# Tuning a nanobody against DnaJ, mutation by mutation

The target is the molecular chaperone DnaJ from a Lachnospiraceae bacterium, perhaps only one domain of it. DnaJ is best known as the partner that stimulates the chaperone DnaK.

Target: MGKCFWCEGTGKFKKPRDEKKYSELFDRYDAPGTLTMGECRKRALKEVGYDLVKCEHCNGTGIQKD

The binder is a nanobody, a single antibody domain that usually grips its target through three loops, CDR1 to CDR3. Residues are numbered sequentially along each chain.

Starting design: QVQLQESGGGLVQPGGSLRLSCAASGSTSNIQRMGWYRQAPGKQREQVATISIDGSPYYADSVKGRFTISRDNAKNTVYLQMNSLKPEDTAVYYCNARIRLRYGFFDQSWGQGTQVTVSS

Structure prediction before any mutation:
């Protein structure tokens, strides 16, 4: 069993505080096609801020089968 | 679930033109960006052109000035007008939709691909 892909083993993931602004920033970063989707998310989250929530994909364990 | 249907591919001589269409159906309200990628034999898939929901386009350097992407928001359809085609534009062209999910995650949907062949 490996680390949960969504939360990278932490059992939590980052929820943007402003979903609309996050989406606009993500799109702006993604548009040139030079960044990975993970990097686009990282940059957009840094700008808008986030809260930590329990990762629903692993139910907070941080462990994912496969 | 978003489904994408491409059309408009074919065989054309160098210098010719083709227009590709991609219609999105299903749960289309969260689509944030649609576009075209292509893959030639032995090469990695590369971005050709994308367009955001607000109509802002982006183009790969290799197609700027020759290709134009546009979007009909009412029909959830994007178009790629390809002019001044060259043999190096030969590839399978794939439509892509980037879909916003909860908490700022995203998903992608891909079309089946349409062959574009530019040859004498």
């Amino acid at each position: 069993m490996g680390k949960c892909f969504w939360c990278e083993g932490t059992g939590k993931f980052k929820k943007p505080r402003d979903e609309k602004k996050y989406s606009e920033l993500f799109d702006r970063y993604d548009a040139p096609g030079t960044l990975t989707m993970g990097e686009c998310r990282k940059r957009a989250l840094k700008e808008v801020g986030y809260d930590l929530v329990k990762c629903e994909h692993c139910n907070g364990t941080g462990i994912q089968k496969d | 679930q978003v489904q994408l249907q491409e059309s408009g591919g074919g065989l054309v001589q160098p210098g010719g033109s083709l227009r590709l269409s991609c219609a999105a159906s299903g749960s289309t309200s969260n689509i944030q960006r649609m576009g075209w990628y292509r893959q030639a034999p032995g090469k990695q898939r590369e971005q050709v052109a994308t367009i955001s929901i607000d109509g802002s386009p982006y183009y790969a350097d290799s197609v700027k000035g020759r290709f134009t992407i546009s979007r009909d928001n009412a029909k959830n359809t994007v178009y790629l007008q390809m002019n001044s085609l060259k043999p190096e534009d030969t590839a399978v062209y794939y439509c892509n939709a980037r879909i916003r999910l909860r908490y700022g995650f995203f998903d992608q949907s891909w079309g089946q691909g349409t062959q574009v062949t530019v040859s004498s």

The model does not settle on a trustworthy placement for this starting design, so its contacts cannot be read. Here CDR1 includes positions 32 and 33, CDR2 runs through 52 to 58, and CDR3 covers 98 to 108. Structures and binding outcomes alike come from computation; nobody has measured them.

## Q32N/S52R/F106Y

The mutant bearing Q32N/S52R/F106Y, one change in each CDR, is predicted to outperform the starting design, and it becomes the working design. Binder R52 now forms a salt bridge with target D27 and lies against E24. Y106 hydrogen-bonds to S23 and stacks against F26, while N32 only grazes S23. Opposite charges and a polar aromatic ring plausibly suit this mix of acidic, polar and aromatic residues, but the three mutations cannot be separated.

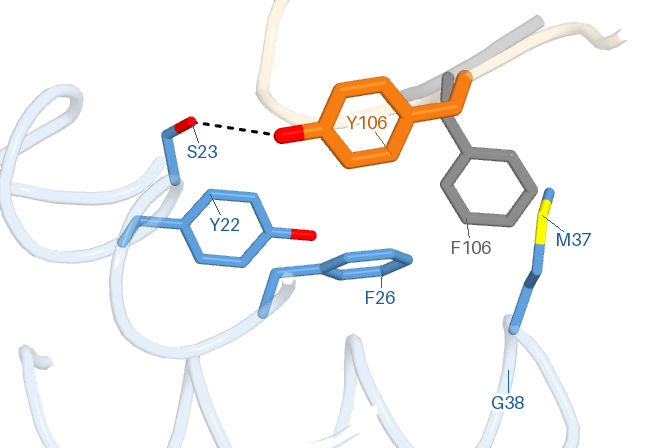
F106Y near target residues S23 and F26, with the old side chain gray, the new one orange and the target's residues blue. Each close-up shows one of several predicted models, with close polar atoms joined by dashes; the text follows the consensus of the predictions, so the two can differ.

## Y106W

Y106W, in CDR3, seems to diminish the predicted affinity, so the working design keeps its tyrosine. That tyrosine hydrogen-bonds to target S23 and packs against F26; with tryptophan, the model no longer gives a placement reliable enough to read. One possible reason is size: the larger ring may fit poorly in this loop as it stands.

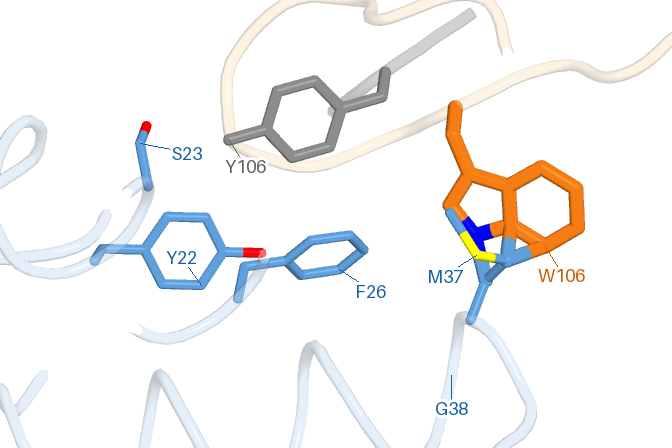
Y106W beside target residues S23 and F26.

## R52Q/L101V/Y106F

With R52Q/L101V/Y106F, the modelled hold of the binder on the target loosens greatly, and the mutant is set aside. R52 had paired with D27, L101 had brushed W6 of the target, and Y106 had bonded to S23. None of these contacts can be traced in the mutant. Glutamine carries no charge and phenylalanine no hydroxyl, which may contribute, though the share of each mutation is unknown.

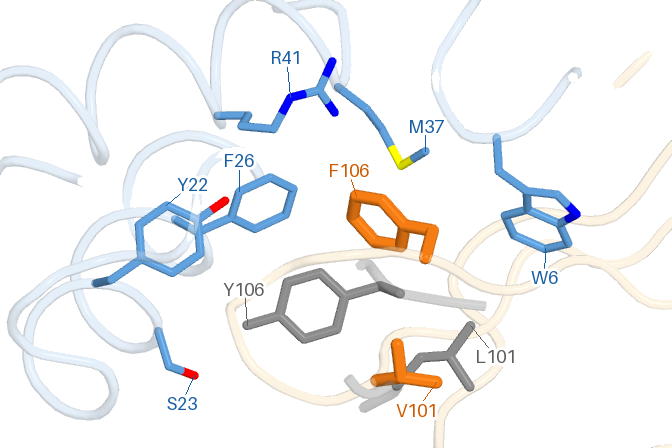
Y106F and L101V, with target residues W6, S23 and F26.

## Y58R/R98Q/Y103G

Following Y58R/R98Q/Y103G, this binder is expected to bind the target far less tightly, so the working design stands. Three anchors are altered at once. In CDR2, the side chain of Y58 had hydrogen-bonded to the backbone of A31. In CDR3, R98 had formed a salt bridge with D30 and packed on M37, while Y103 had packed on F13 and K15 and bonded to E56. Glycine has no side chain to replace the tyrosine's, a likely part of the loss.

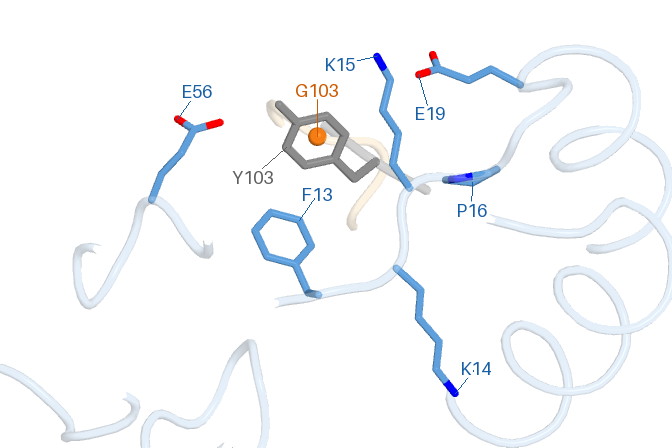
Y103G, laid onto the earlier design's pose, near target residues F13, K15 and E56.

## N32Q/G104D/Y106W/D107G

The predicted effect of N32Q/G104D/Y106W/D107G on binding is strongly positive, and this mutant becomes the working design. D104 keeps the backbone hydrogen bonds that G104 made to Y22 and R41, and adds a salt bridge with R41, backbone pairing with K14, and packing on K14, P16, Y22 and L45. W106 spreads over Y22, S23, F26 and R41. R100 newly reaches Y22 and S23, G107 just touches M37, and Q32 has no lasting contact.

There are costs: R33 loses its salt bridge with D30, and Y58 its hydrogen bond to A31. The new negative charge beside R41 is a plausible contributor, but the four mutations arrive together.

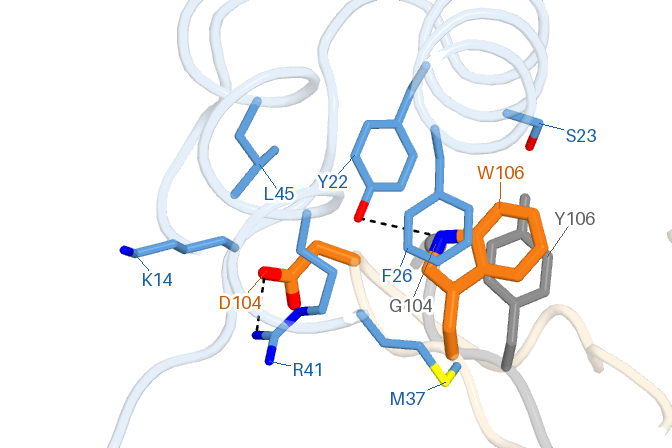
G104D and Y106W among target residues K14, Y22, F26 and R41.

## R52Y/R98V/F105E

Relative to the working design, R52Y/R98V/F105E makes the predicted interaction with the target much weaker, and it is not carried forward. The mutant gives up R52's salt bridge with D27, R98's with D30, and the packing of F105 on F13 and R41. Valine cannot answer the charge on D30, and glutamate is a poor match for the greasy F13; either could matter here.

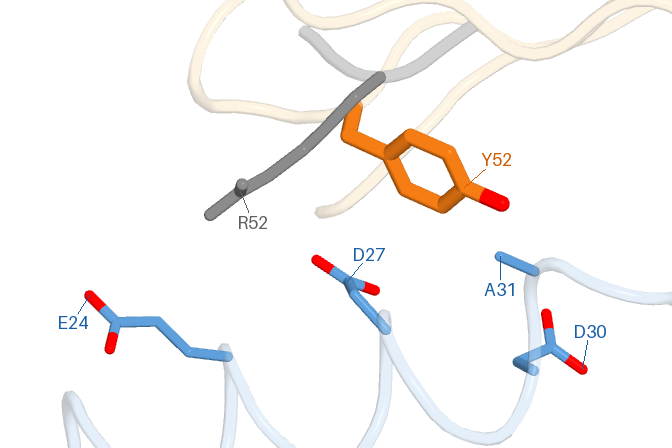
R52Y near target residues D27 and D30.

## R98E/R100L/Y103H/D104G

The mutant bearing R98E/R100L/Y103H/D104G is predicted to underperform the working design by a wide margin, so it is dropped. All four mutations fall in CDR3. Before them, R98 pairs with D30, R100 with E19, Y103 packs on F13 and V53, and D104 pairs with R41. The swaps remove or reverse charge at three of these positions, and E98 would probably repel D30.

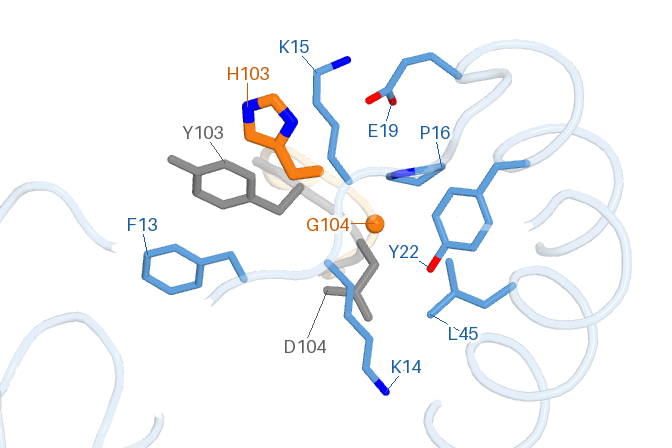
D104G and Y103H, laid onto the earlier design's pose, near target residues F13, K14 and Y22.

## R52S

R52S, in CDR2, seems to enhance the predicted affinity, and the mutant becomes the working design. This is surprising on contacts alone: R52's salt bridge with D27 disappears, and S52 merely skims that residue. Elsewhere Q32 now packs on S23, R98 on D30, and D104 on R41. These small gains do not fully explain the result.

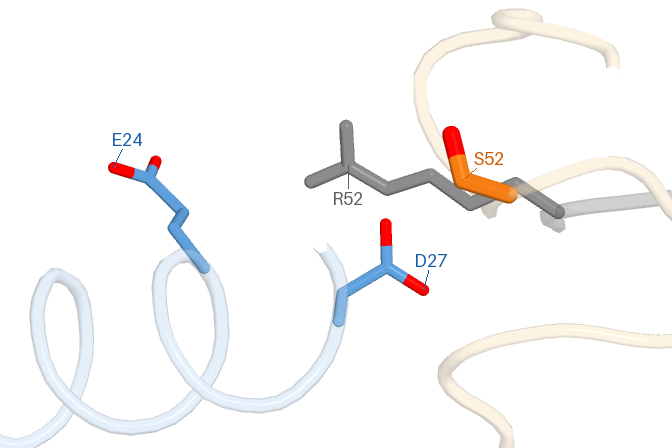
R52S beside target residues E24 and D27.

## Y58I/D104H/F105L

With Y58I/D104H/F105L, the binder's modelled grip on the target loosens badly, and the working design is unchanged. Y58 had packed on A31 and P32, D104 had paired with R41, and F105 had lain on F13 and R41. Histidine lacks aspartate's negative charge, so the partnership with R41 is probably lost, but the damage cannot be assigned to one position.

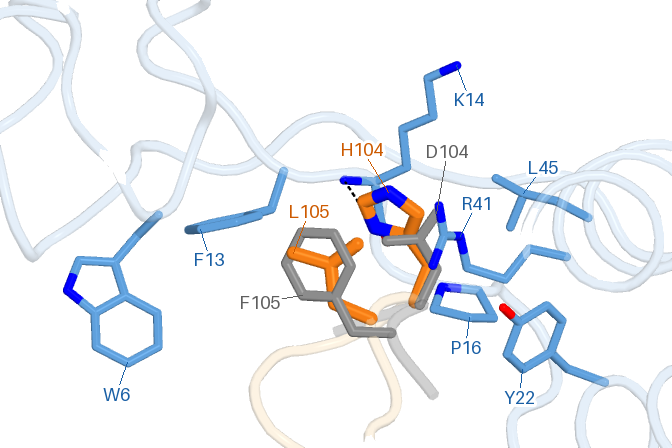
D104H and F105L, with target residues F13, K14 and R41.

## R33P/Y58A/D104E/F105L

Following R33P/Y58A/D104E/F105L, this binder is expected to bind the target much less tightly, and it is not kept. Here the new contacts are readable. P33 loses R33's salt bridge with D27, A58 barely meets A31, and L105 reaches F13 but not R41. E104 still holds K14, yet no longer pairs with R41 or packs on P16 and Y22.

New contacts from T50 to A31 and I53 to D27 do not compensate. Smaller or uncharged side chains at several anchors may explain much of the loss.

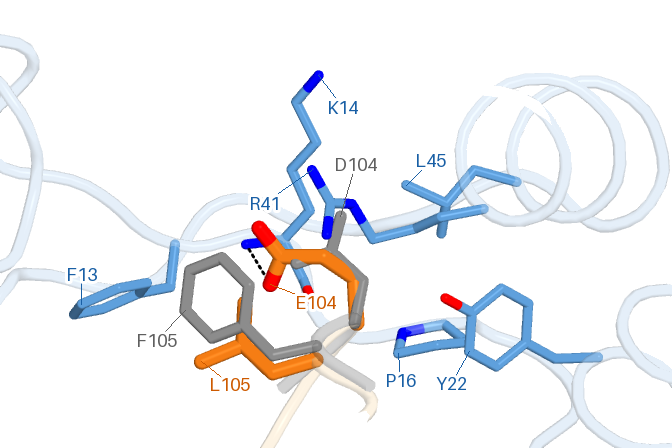
D104E and F105L, with target residues F13, K14, P16 and R41.

## R102Q

The predicted effect of R102Q on binding is neutral, and the working design keeps its arginine. R102, in CDR3, forms a salt bridge with target E56; Q102 makes no lasting contact. That ion pair therefore appears to add little to the predicted binding.

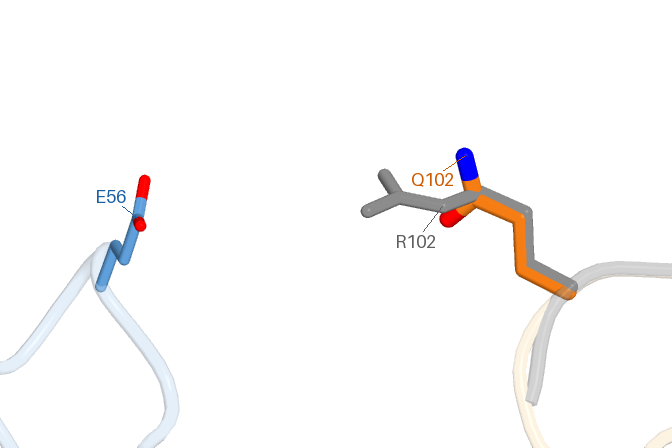
R102Q near target residue E56.

## R98G

Relative to the working design, R98G makes the predicted interaction with the target far weaker, so R98 stays. This mutation stands alone, so the loss belongs to it. R98 forms a salt bridge with D30 and packs on M37; glycine has neither the charge nor the reach to do either.

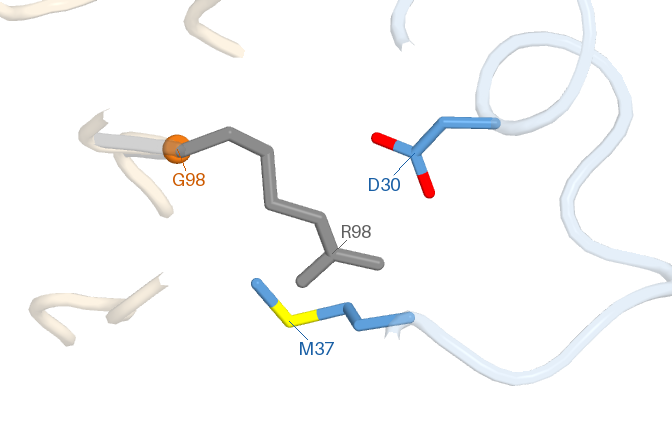
R98G, laid onto the earlier design's pose, near target residues D30 and M37.

## Y58F/R100D/Y103K

The mutant bearing Y58F/R100D/Y103K is predicted to fall far short of the working design, which remains in place. Y58 had packed on A31 and P32, R100 had paired with E19 and bonded to S23, and Y103 had packed on F13 and V53. Placing D100 near E19 probably swaps attraction for repulsion, though the other two mutations may share the blame.

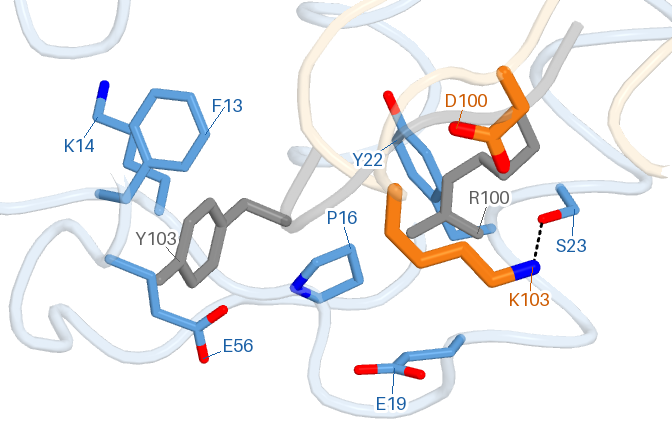
Y103K and R100D, with target residues F13, E19 and S23.

## D104G

D104G seems to diminish the predicted affinity severely, and D104 is retained. As a lone mutation, it shows how much this CDR3 position matters. The aspartate pairs with R41 and packs on K14, P16, Y22 and L45. Glycine removes the charged side chain, the likeliest reason for the loss.

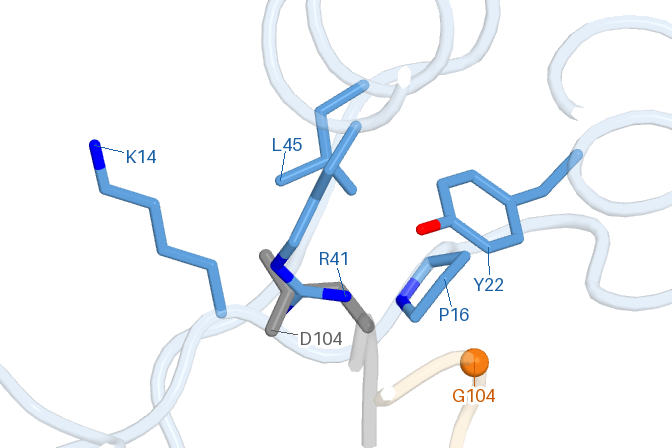
D104G among target residues K14, Y22, R41 and L45.

## R33H

With R33H, in CDR1, the modelled hold of the binder on the target loosens, so the arginine stays. H33 hydrogen-bonds to D27 and D30 and packs on both, but R33's salt bridge with D27 and its packing on A31 are gone. Arginine's firm positive charge probably suits this acidic patch better than histidine, which is often neutral.

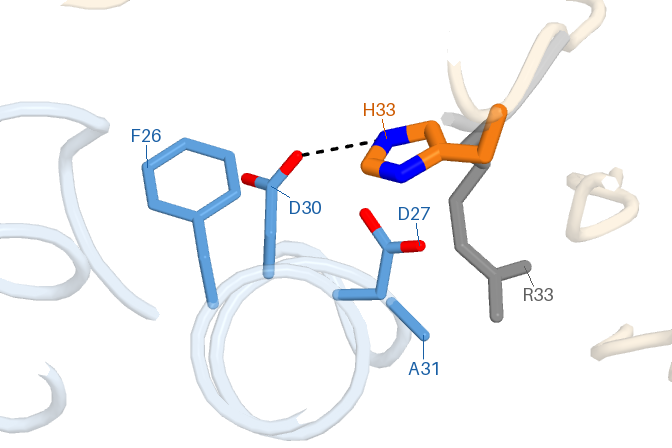
R33H near target residues D27, D30 and A31.

## D54R/R100M/D104G/W106F

Following D54R/R100M/D104G/W106F, this binder is expected to bind the target less tightly, and the working design survives. R54 only grazes E24 and D27. M100 packs on S23 but loses the salt bridge with E19, G104 keeps just backbone hydrogen bonds to Y22 and R41, and F106 retains F26 but not Y22. Lost charge pairing is a reasonable partial explanation, with the individual shares unresolved.

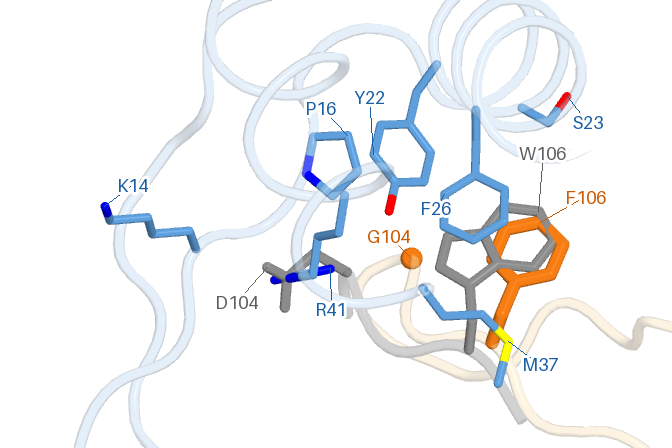
D104G and W106F, with target residues Y22, S23, F26 and R41.

## The best design

The overall best is the mutant that R52S produced, predicted to bind far better than the starting design. It differs from that start only by G104D, F106W and D107G, since positions 32 and 52 have returned to their original residues.

Final design: QVQLQESGGGLVQPGGSLRLSCAASGSTSNIQRMGWYRQAPGKQREQVATISIDGSPYYADSVKGRFTISRDNAKNTVYLQMNSLKPEDTAVYYCNARIRLRYDFWGQSWGQGTQVTVSS

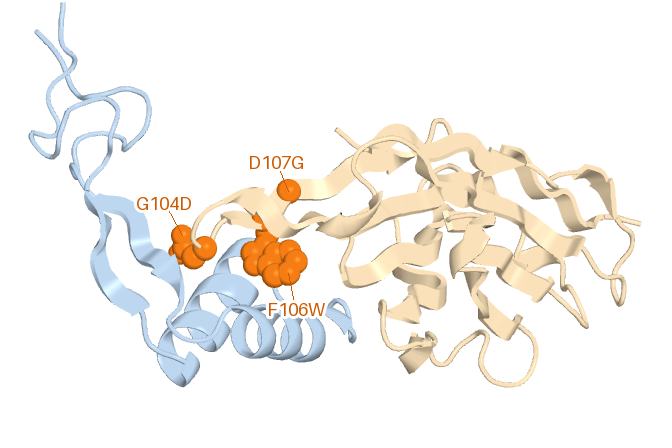
The whole final complex, with the target pale blue, the binder pale orange and the side chains that differ from the start shown as orange spheres.

## What this target wants from a binder

The predictions favor a CDR3-led interface that matches the target's charges and covers its aromatic residues. The clearest requirements are R98, facing D30 and M37, and D104, facing R41 and K14: removing either side chain alone is very costly. At 33, arginine beside D27 is favored over histidine.

Other lessons rest on combined mutations. R100 appears to suit E19, Y22 and S23. Aromatic residues look preferable at 103 and 105, where they cover F13, and tyrosine at 58, against A31 and P32. Tryptophan at 106 covers Y22 and F26, but it is favored only alongside D104; with glycine at 104, tyrosine does better.

Not every salt bridge pays. R102 is replaceable, and serine at 52 is favored over arginine in the later design. What to avoid is acidic residues facing E19 or D30, and glycine or uncharged substitutes at 98 and 104.